Scientist: The target is a putative alcohol dehydrogenase transcription factor Myb/SANT-like protein from Aphidini.

Target sequence: MSSSKKEWTIDETHKLISDYENNPCLWNPKDIKYKDKLARGEAVRQLAVSFNTSECEIQRKLYGLRNQHAGETRKEKITRTGQGADEMYKSKWIYFESLKFLSTEGNVGRKL

Starting nanobody, numbered sequentially: EVQLVESGGGLVQAGGSLRLSCVASGITVEDNFLAWYRQPPGNERDWVATILKDDTDYADSVKGRFTVSRDNAKNTLYLQMNSLEPEDTATYYCWDEDDRIWGQGTLVTVSS

This is the structural model for those sequences.
């Protein structure tokens, strides 16, 4: 037990992303529990149990996924807004599509 | 009440350095999941750096040039910015992930 970091397989990461989507308090600013620290703490605790790892490791992994997704989204937006008609960036990151729920722009009018 | 107050921004020549400070109250910087973001003029807010416990992470565009750190005695989060480029021009914000709170921001202008 000399390392606090978990080795994440592709399959485990996809499962984590699915569970993340199903815990909107962790990612959706419009969720009624988004600012509820107790609800978020419980969601993180349950994920830690499910993956047999620490709450800190779950937070670290989710944060890394969110930030990489944001970076990939920004790269696509820059090229889409006319940085060059001949060059369009399309993310090749294997988790990009499964993390599309993190986009705040896809659900206009659904949360009034 | 949780508050984050950034300072240390200003005008600096390309190639120069600045250190930003984020003084926290209502939380301890040692225990919280904290980050730096920046908003370039006319653009969306972008992630810069994160610190959780002893783990730090950086956006690719700043890796090797920027360093996030804490001073627990002063309850302050720092961002050391070296080798500054005009593209680093932005308002820099401190973010508390645990409480979902932003600071007011500090403006950094990098001139060529």
């Amino acid at each position: 037990m000399s390392s606090s970091k978990k080795e994440w397989t592709i399959d485990e990461t996809h499962k984590l992303i699915s569970d993340y989507e199903n815990n909107p308090c962790l990612w959706n600013p419009k969720d009624i529990k988004y600012k509820d620290k107790l609800a978020r703490g419980e969601a993180v605790r349950q994920l830690a149990v499910s993956f047999n790892t620490s709450e800190c490791e779950i937070q670290r992994k989710l944060y890394g996924l969110r930030n990489q997704h944001a970076g990939e989204t920004r790269k696509e937006k820059i090229t889409r807004t006319g940085q060059g008609a001949d060059e369009m960036y399309k993310s090749k990151w294997i988790y990009f599509e499964s993390l599309k729920f993190l986009s705040t722009e896809g659900n206009v009018g659904r949360k009034l | 009440e949780v508050q984050l107050v950034e300072s240390g921004g200003g005008l600096v020549q390309a190639g120069g350095s600045l250190r930003l400070s984020c003084v926290a109250s209502g939380i301890t910087v040692e225990d919280n999941f904290l980050a730096w973001y920046r908003q370039p003029p006319g653009n969306e807010r972008d992630w810069v750096a994160t610190i959780l416990k002893d783990d730090t992470d950086y956006a690719d565009s700043v890796k090797g040039r920027f360093t996030v750190s804490r001073d627990n005695a002063k309850n302050t989060l720092y961002l050391q910015m070296n080798s500054l480029e005009p593209e680093d021009t932005a308002t820099y914000y401190c973010w508390d992930e645990d409480d979902r709170i932003w600071g007011q921001g500090t403006l950094v202008t990098v001139s060529s």

All structures and binding effects here are computed predictions, not measurements.

Is binding impaired by D55E+D98N+R100N in the nanobody?

Colleague: Yes, severely, the prediction says, and no reliable pose emerges. In the template, our best design so far, CDR3's R100 hydrogen-bonds to the target backbone at C25, L26 and Y34. Asparagine probably cannot reach that far, though the other edits may share the blame.

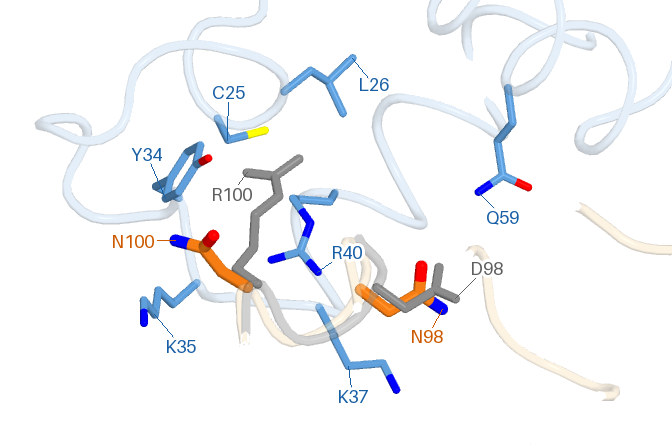
R100N and D98N overlaid on the template's pose near target C25, L26, Y34 and R40, with old side chains gray, new ones orange and target residues blue. These views use one predicted model apiece and draw its polar contacts as dashes; the description keeps to bonds found in a majority of the models.

Scientist: What is your best estimate: does E97W strengthen, weaken or preserve binding?

Colleague: Weakens, by this estimate. CDR3 trades a salt bridge with target R66 for packing against target Y63, R66 and V108. The pose shifts, and binder W47 and T50 leave target Y63, suggesting that the bulky ring displaces useful contacts.

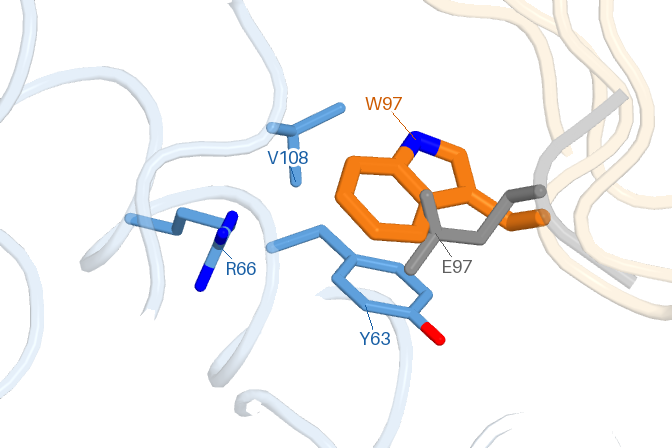
E97W beside target Y63, R66 and V108.

Scientist: Claim: the F33M mutant binds better than the template. Agree or disagree?

Colleague: Disagree; it's predicted to be about equal. In CDR1, methionine rests against target Y63 as phenylalanine did, so a ring seems dispensable. The pose shifts, with binder L52 and D55 reaching that tyrosine while W47 leaves it. The template stays.

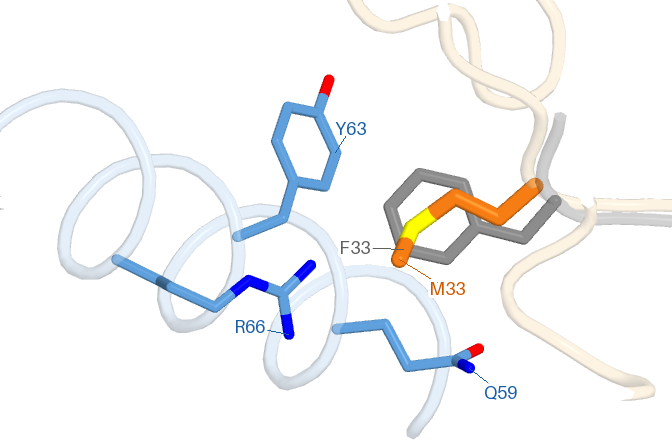
F33M beside target Q59, Y63 and R66.

Scientist: Does binding get worse or better with F33Y+A35S+R100L?

Colleague: Much worse, most likely, with no dependable pose. The CDR1 edits add hydroxyls near target Y63, while leucine removes the charge and side-chain hydrogen bonds of binder R100. Their effects cannot be separated.

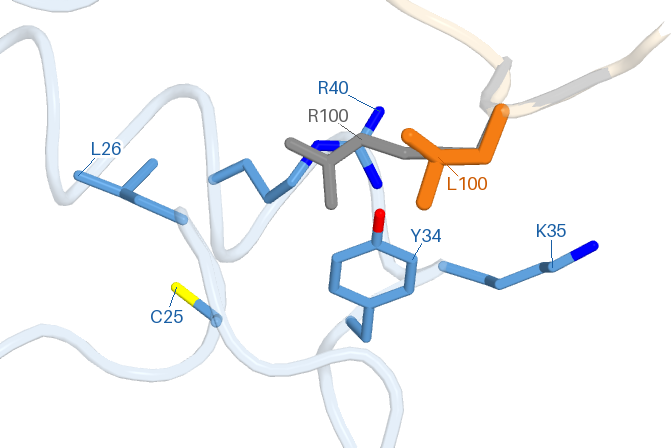
R100L overlaid on the template's pose near target C25, L26 and Y34.

Scientist: Does R100D compromise recognition of the target?

Colleague: Yes, predicted recognition is badly compromised, and this edit alone leaves the pose uncertain. An acid might seem suited to nearby target R40 and R66, but aspartate is short and cannot donate arginine's hydrogen bonds. Backbone carbonyls around target L26 plausibly favor a positive group.

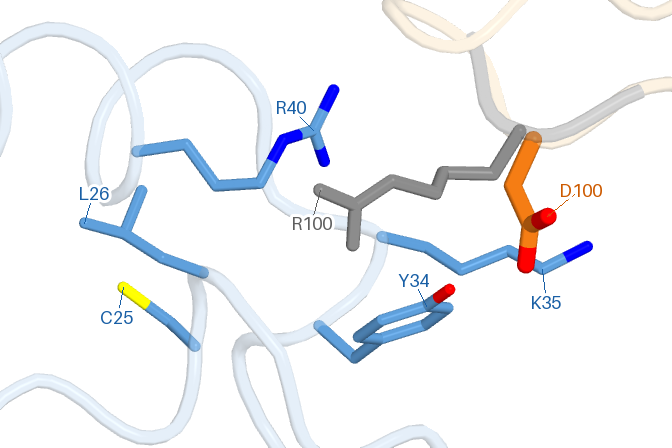
R100D overlaid on the template's pose near target L26, Y34 and R40.

Scientist: Would D54E+D57E+E97Y be preferred over the template for engaging the target?

Colleague: No, the template is predicted to bind far better. Binder D54 and D57 in CDR2 have no steady contacts, making E97's salt bridge to target R66 the obvious loss. Without a trustworthy mutant pose, that remains a guess.

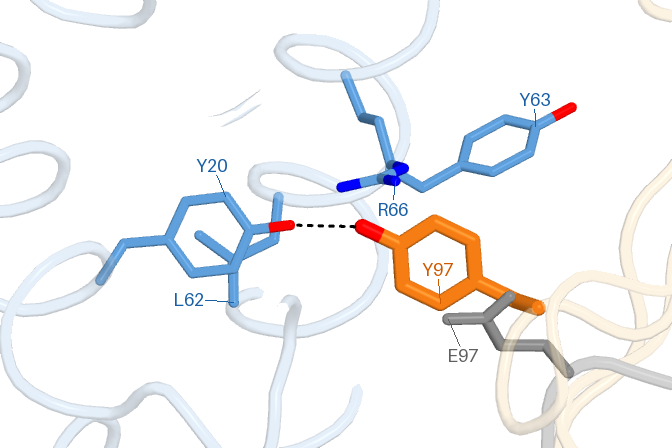
E97Y beside target Y20, L62, Y63 and R66.

Scientist: Is binding impaired by T50I+L52G+E97D?

Colleague: Yes, impaired, as modelled. In a shifted pose, binder I50 still meets target Y63, and D97 keeps the bridge to target R66. However, glycine in CDR2 gives up most of leucine's contact with target C56, and binder R100 loses its bond to target L26. Either loss could matter.

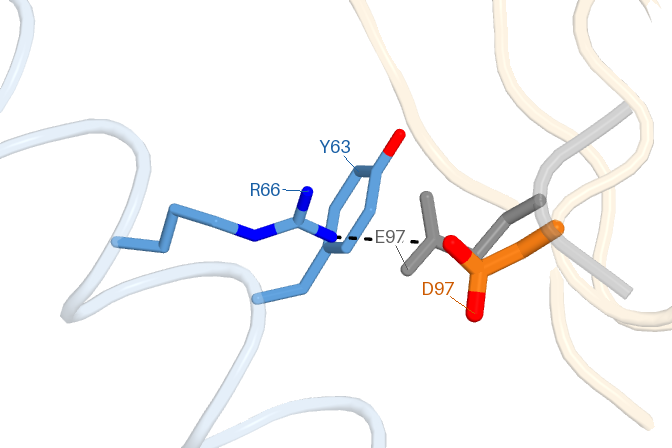
E97D beside target Y63 and R66.

Scientist: By your best estimate, does D55S+D99N+R100L strengthen, weaken or preserve binding?

Colleague: Weakens it greatly, by this estimate, leaving no convincing pose. The edits remove the acids paired with target K5 and K37, along with the arginine reaching the target backbone. Neutral replacements probably cannot supply that attraction.

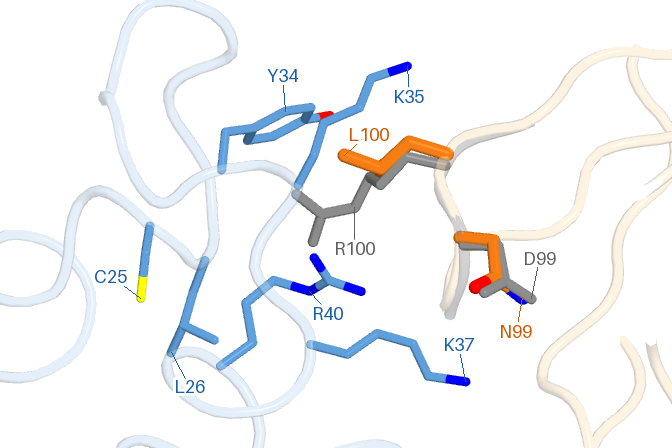
R100L and D99N overlaid on the template's pose near target Y34, K37 and R40.

Scientist: Claim: D55E+E97F+R100F makes a better binder. Agree or disagree?

Colleague: Disagree; predicted binding is far worse, and the pose is unresolved. Position 55 stays acidic, but the phenylalanines can reproduce neither the salt bridge to target R66 nor arginine's side-chain hydrogen bonds.

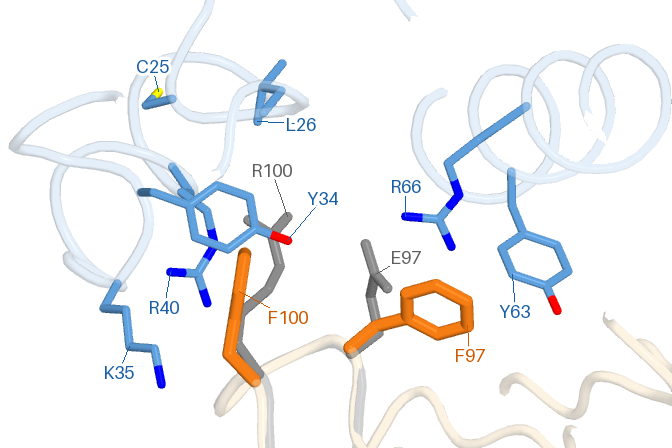
R100F and E97F overlaid on the template's pose near target Y34, R40, Y63 and R66.

Scientist: Is binding worse or better with F33Y+T50Y+D99W?

Colleague: Worse, the prediction suggests. Binder Y33 keeps target Y63 and adds a hydrogen bond to N67, but binder Y50 loses threonine's packing on Y63 and only grazes target R60 and N67. Binder W99 forfeits the salt bridge to target K37. The losses apparently outweigh the gains, which include new packing on target V108.

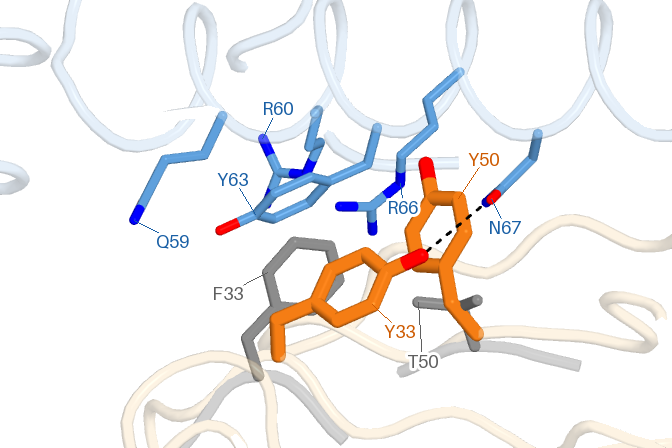
F33Y and T50Y beside target R60, Y63 and N67.

Scientist: Does F33L+D55F+R100K compromise recognition?

Colleague: No, predicted recognition improves, and this mutant becomes the template. Binder L33 lies against target Q59 and Y63. In CDR2, F55 exchanges a salt bridge for packing against target K5 and R60, whose long hydrocarbon stems can suit a ring. Binder K100 loses arginine's hydrogen bonds but stays against target Y34 and R40, so length and positive charge may matter more than those bonds. No single edit can take the credit.

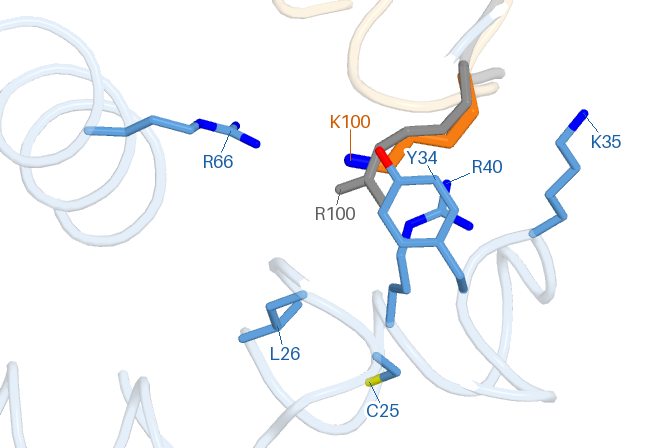
R100K beside target C25, L26, Y34 and R40.

Scientist: Would A35G+L52K+W95Q be preferred over this template?

Colleague: No, the template is expected to bind far better; the mutant has no settled pose. Glycine removes CDR1 packing on target Y63, and lysine puts a positive charge where leucine meets target C56 and R60, possibly causing repulsion. Binder W95 hardly contacts the target, though it might support CDR3.

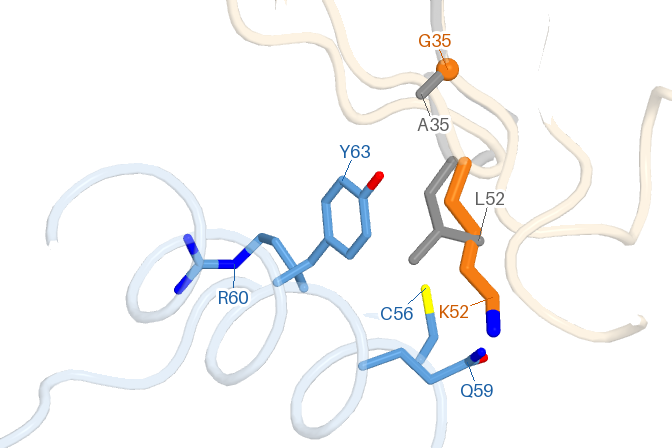
L52K and A35G overlaid on the template's pose near target C56, R60 and Y63.

Scientist: Is binding impaired by T50Y alone?

Colleague: Not at all; it's predicted to be enhanced, so Y50 joins the template. Like threonine, it contacts target Y63, but offers a broader face. Binder W47 regains that tyrosine as A35 loses it, and binder F55 extends to target S3 and S4. The same edit appears in an earlier, losing mutant, so its neighbors evidently matter.

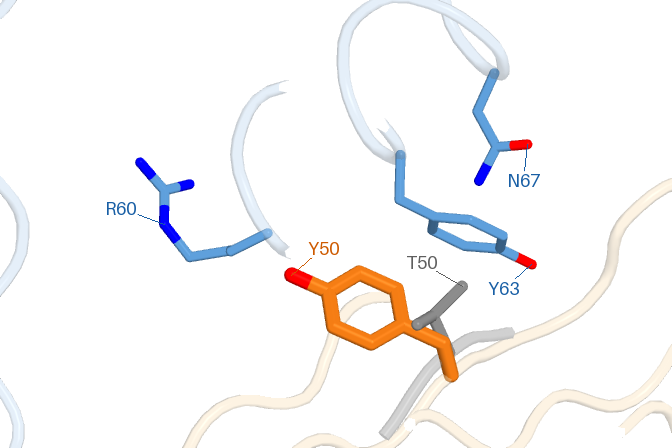
T50Y beside target R60, Y63 and N67.

Scientist: Your best estimate for L33F+F55D+D98Q: is binding strengthened, weakened or preserved?

Colleague: Weakened, by this estimate. Binder F33 still meets target Y63. D55 recovers the bridge to target K5 but surrenders packing across S3, S4, K5, C56 and R60. Binder Q98 keeps the backbone hydrogen bond to target R40 but loses the bond to Q59. One salt bridge seems insufficient compensation.

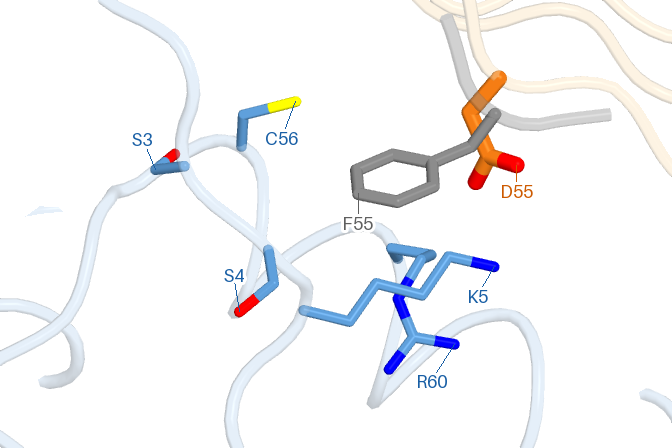
F55D beside target S3, S4, K5, C56 and R60.

Scientist: Claim: Y50V+K53R+F55V binds better than the template. Agree or disagree?

Colleague: Disagree; computed binding is far worse, without a credible pose. Small valines probably cannot cover target Y63 and the patch around K5 as the CDR2 rings do. The effect of K53R, beside target C56, is unclear.

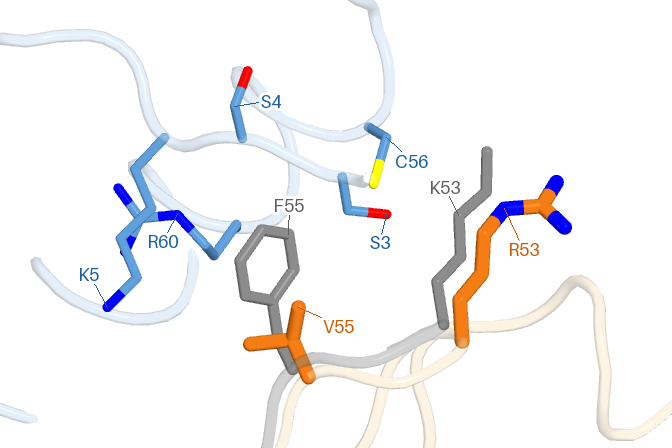
F55V and K53R overlaid on the template's pose near target K5, C56 and R60.

Scientist: Does binding get worse or better with D99T?

Colleague: Much worse, by the prediction. Threonine loses the salt bridge to target K37 and only brushes R40. Binder D98 takes over that bridge but releases target Q59, so one acid apparently cannot do both jobs.

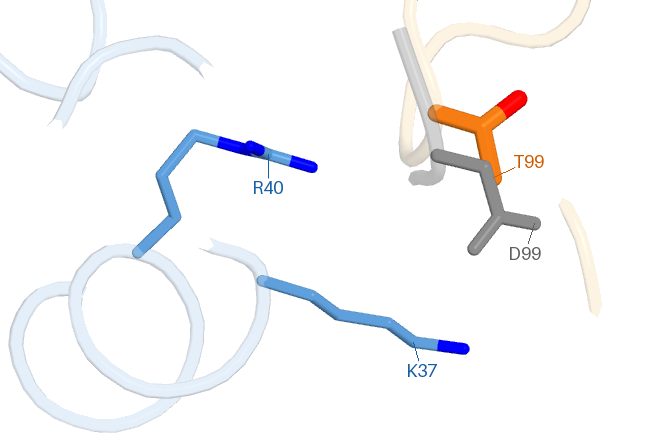
D99T beside target K37 and R40.

Scientist: Does F55D+W95Q+D99E compromise recognition?

Colleague: Yes, modelled recognition is severely compromised. Binder position 55 again trades broad packing for a bridge to target K5. Yet E99 keeps the bridge to target K37, and binder Q95, like tryptophan, scarcely reaches target Y63. The contacts don't fully explain so large a drop.

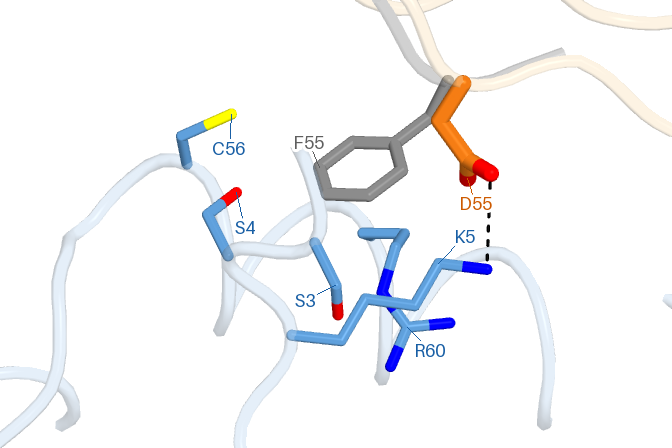
F55D near target S3, S4, K5, C56 and R60.

Scientist: Would E97G be preferred for engaging the target?

Colleague: No, the template is predicted to bind far better, and the mutant cannot be placed reliably. Binder E97 now rests against target Y63. Glycine removes that side chain and may also loosen CDR3.

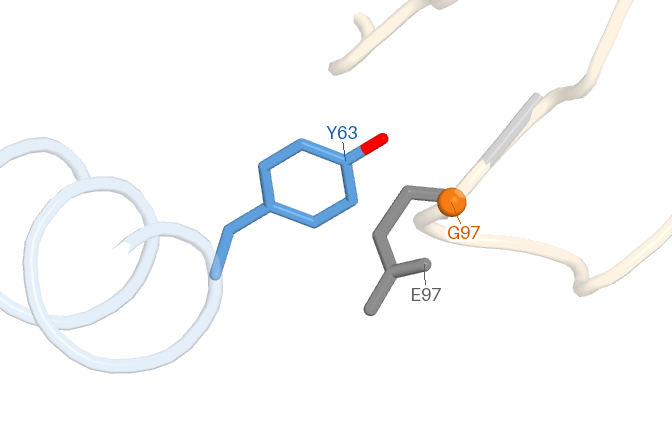
E97G overlaid on the template's pose near target Y63.

Scientist: Is binding impaired by L52R+F55I+D99T?

Colleague: Yes, heavily, in the prediction, with no clear pose. Arginine brings a like charge toward target R60, where leucine also meets C56 and Q59, and isoleucine replaces the ring beside target K5. D99T, which removes the acid facing target K37, is very damaging even alone.

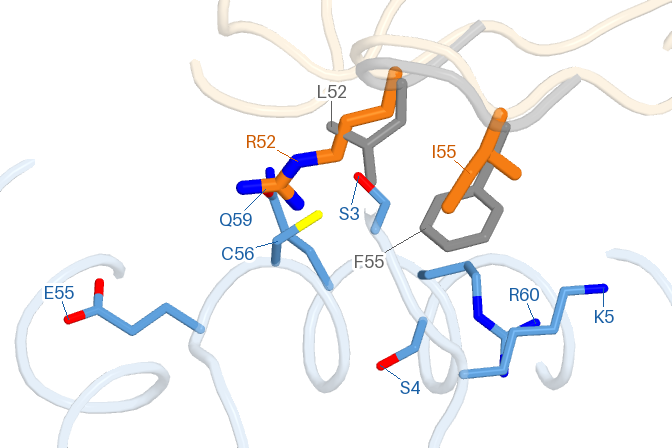
F55I and L52R overlaid on the template's pose near target K5, C56, Q59 and R60.

Scientist: Which design comes out best overall?

Colleague: The one carrying F33L+T50Y+D55F+R100K. It is predicted to bind far better than the start, with moderate confidence in its interface.

Final sequence: EVQLVESGGGLVQAGGSLRLSCVASGITVEDNLLAWYRQPPGNERDWVAYILKDFTDYADSVKGRFTVSRDNAKNTLYLQMNSLEPEDTATYYCWDEDDKIWGQGTLVTVSS

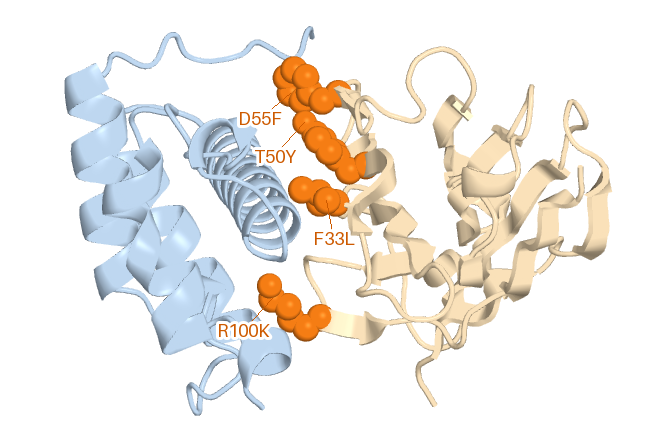
The final complex, with the target pale blue, the binder pale orange and the side chains changed by F33L+T50Y+D55F+R100K as orange spheres.

Scientist: What does this target want from a binder?

Colleague: The predictions favor surrounding target Y63 with a hydrophobic side chain at binder position 33, plus W47, Y50 and E97, and a hydrogen bond from binder Y37. They favor leucine at 52 and phenylalanine at 55 against target C56 and R60, although neither is tested alone.

In CDR3, they favor aspartate at 99 for target K37 and a long, positive side chain at 100 beside target Y34, while binder D98 bonds to target R40 and Q59. Framework E44 and D46 pair with target K77 and R74, but their importance is untested.

The predictions argue against an acid or the tested neutral residues at 100, losing the charge at 99, and glycine or large rings at 97. More tentatively, they disfavor shrinking or charging the packing residues of CDR2.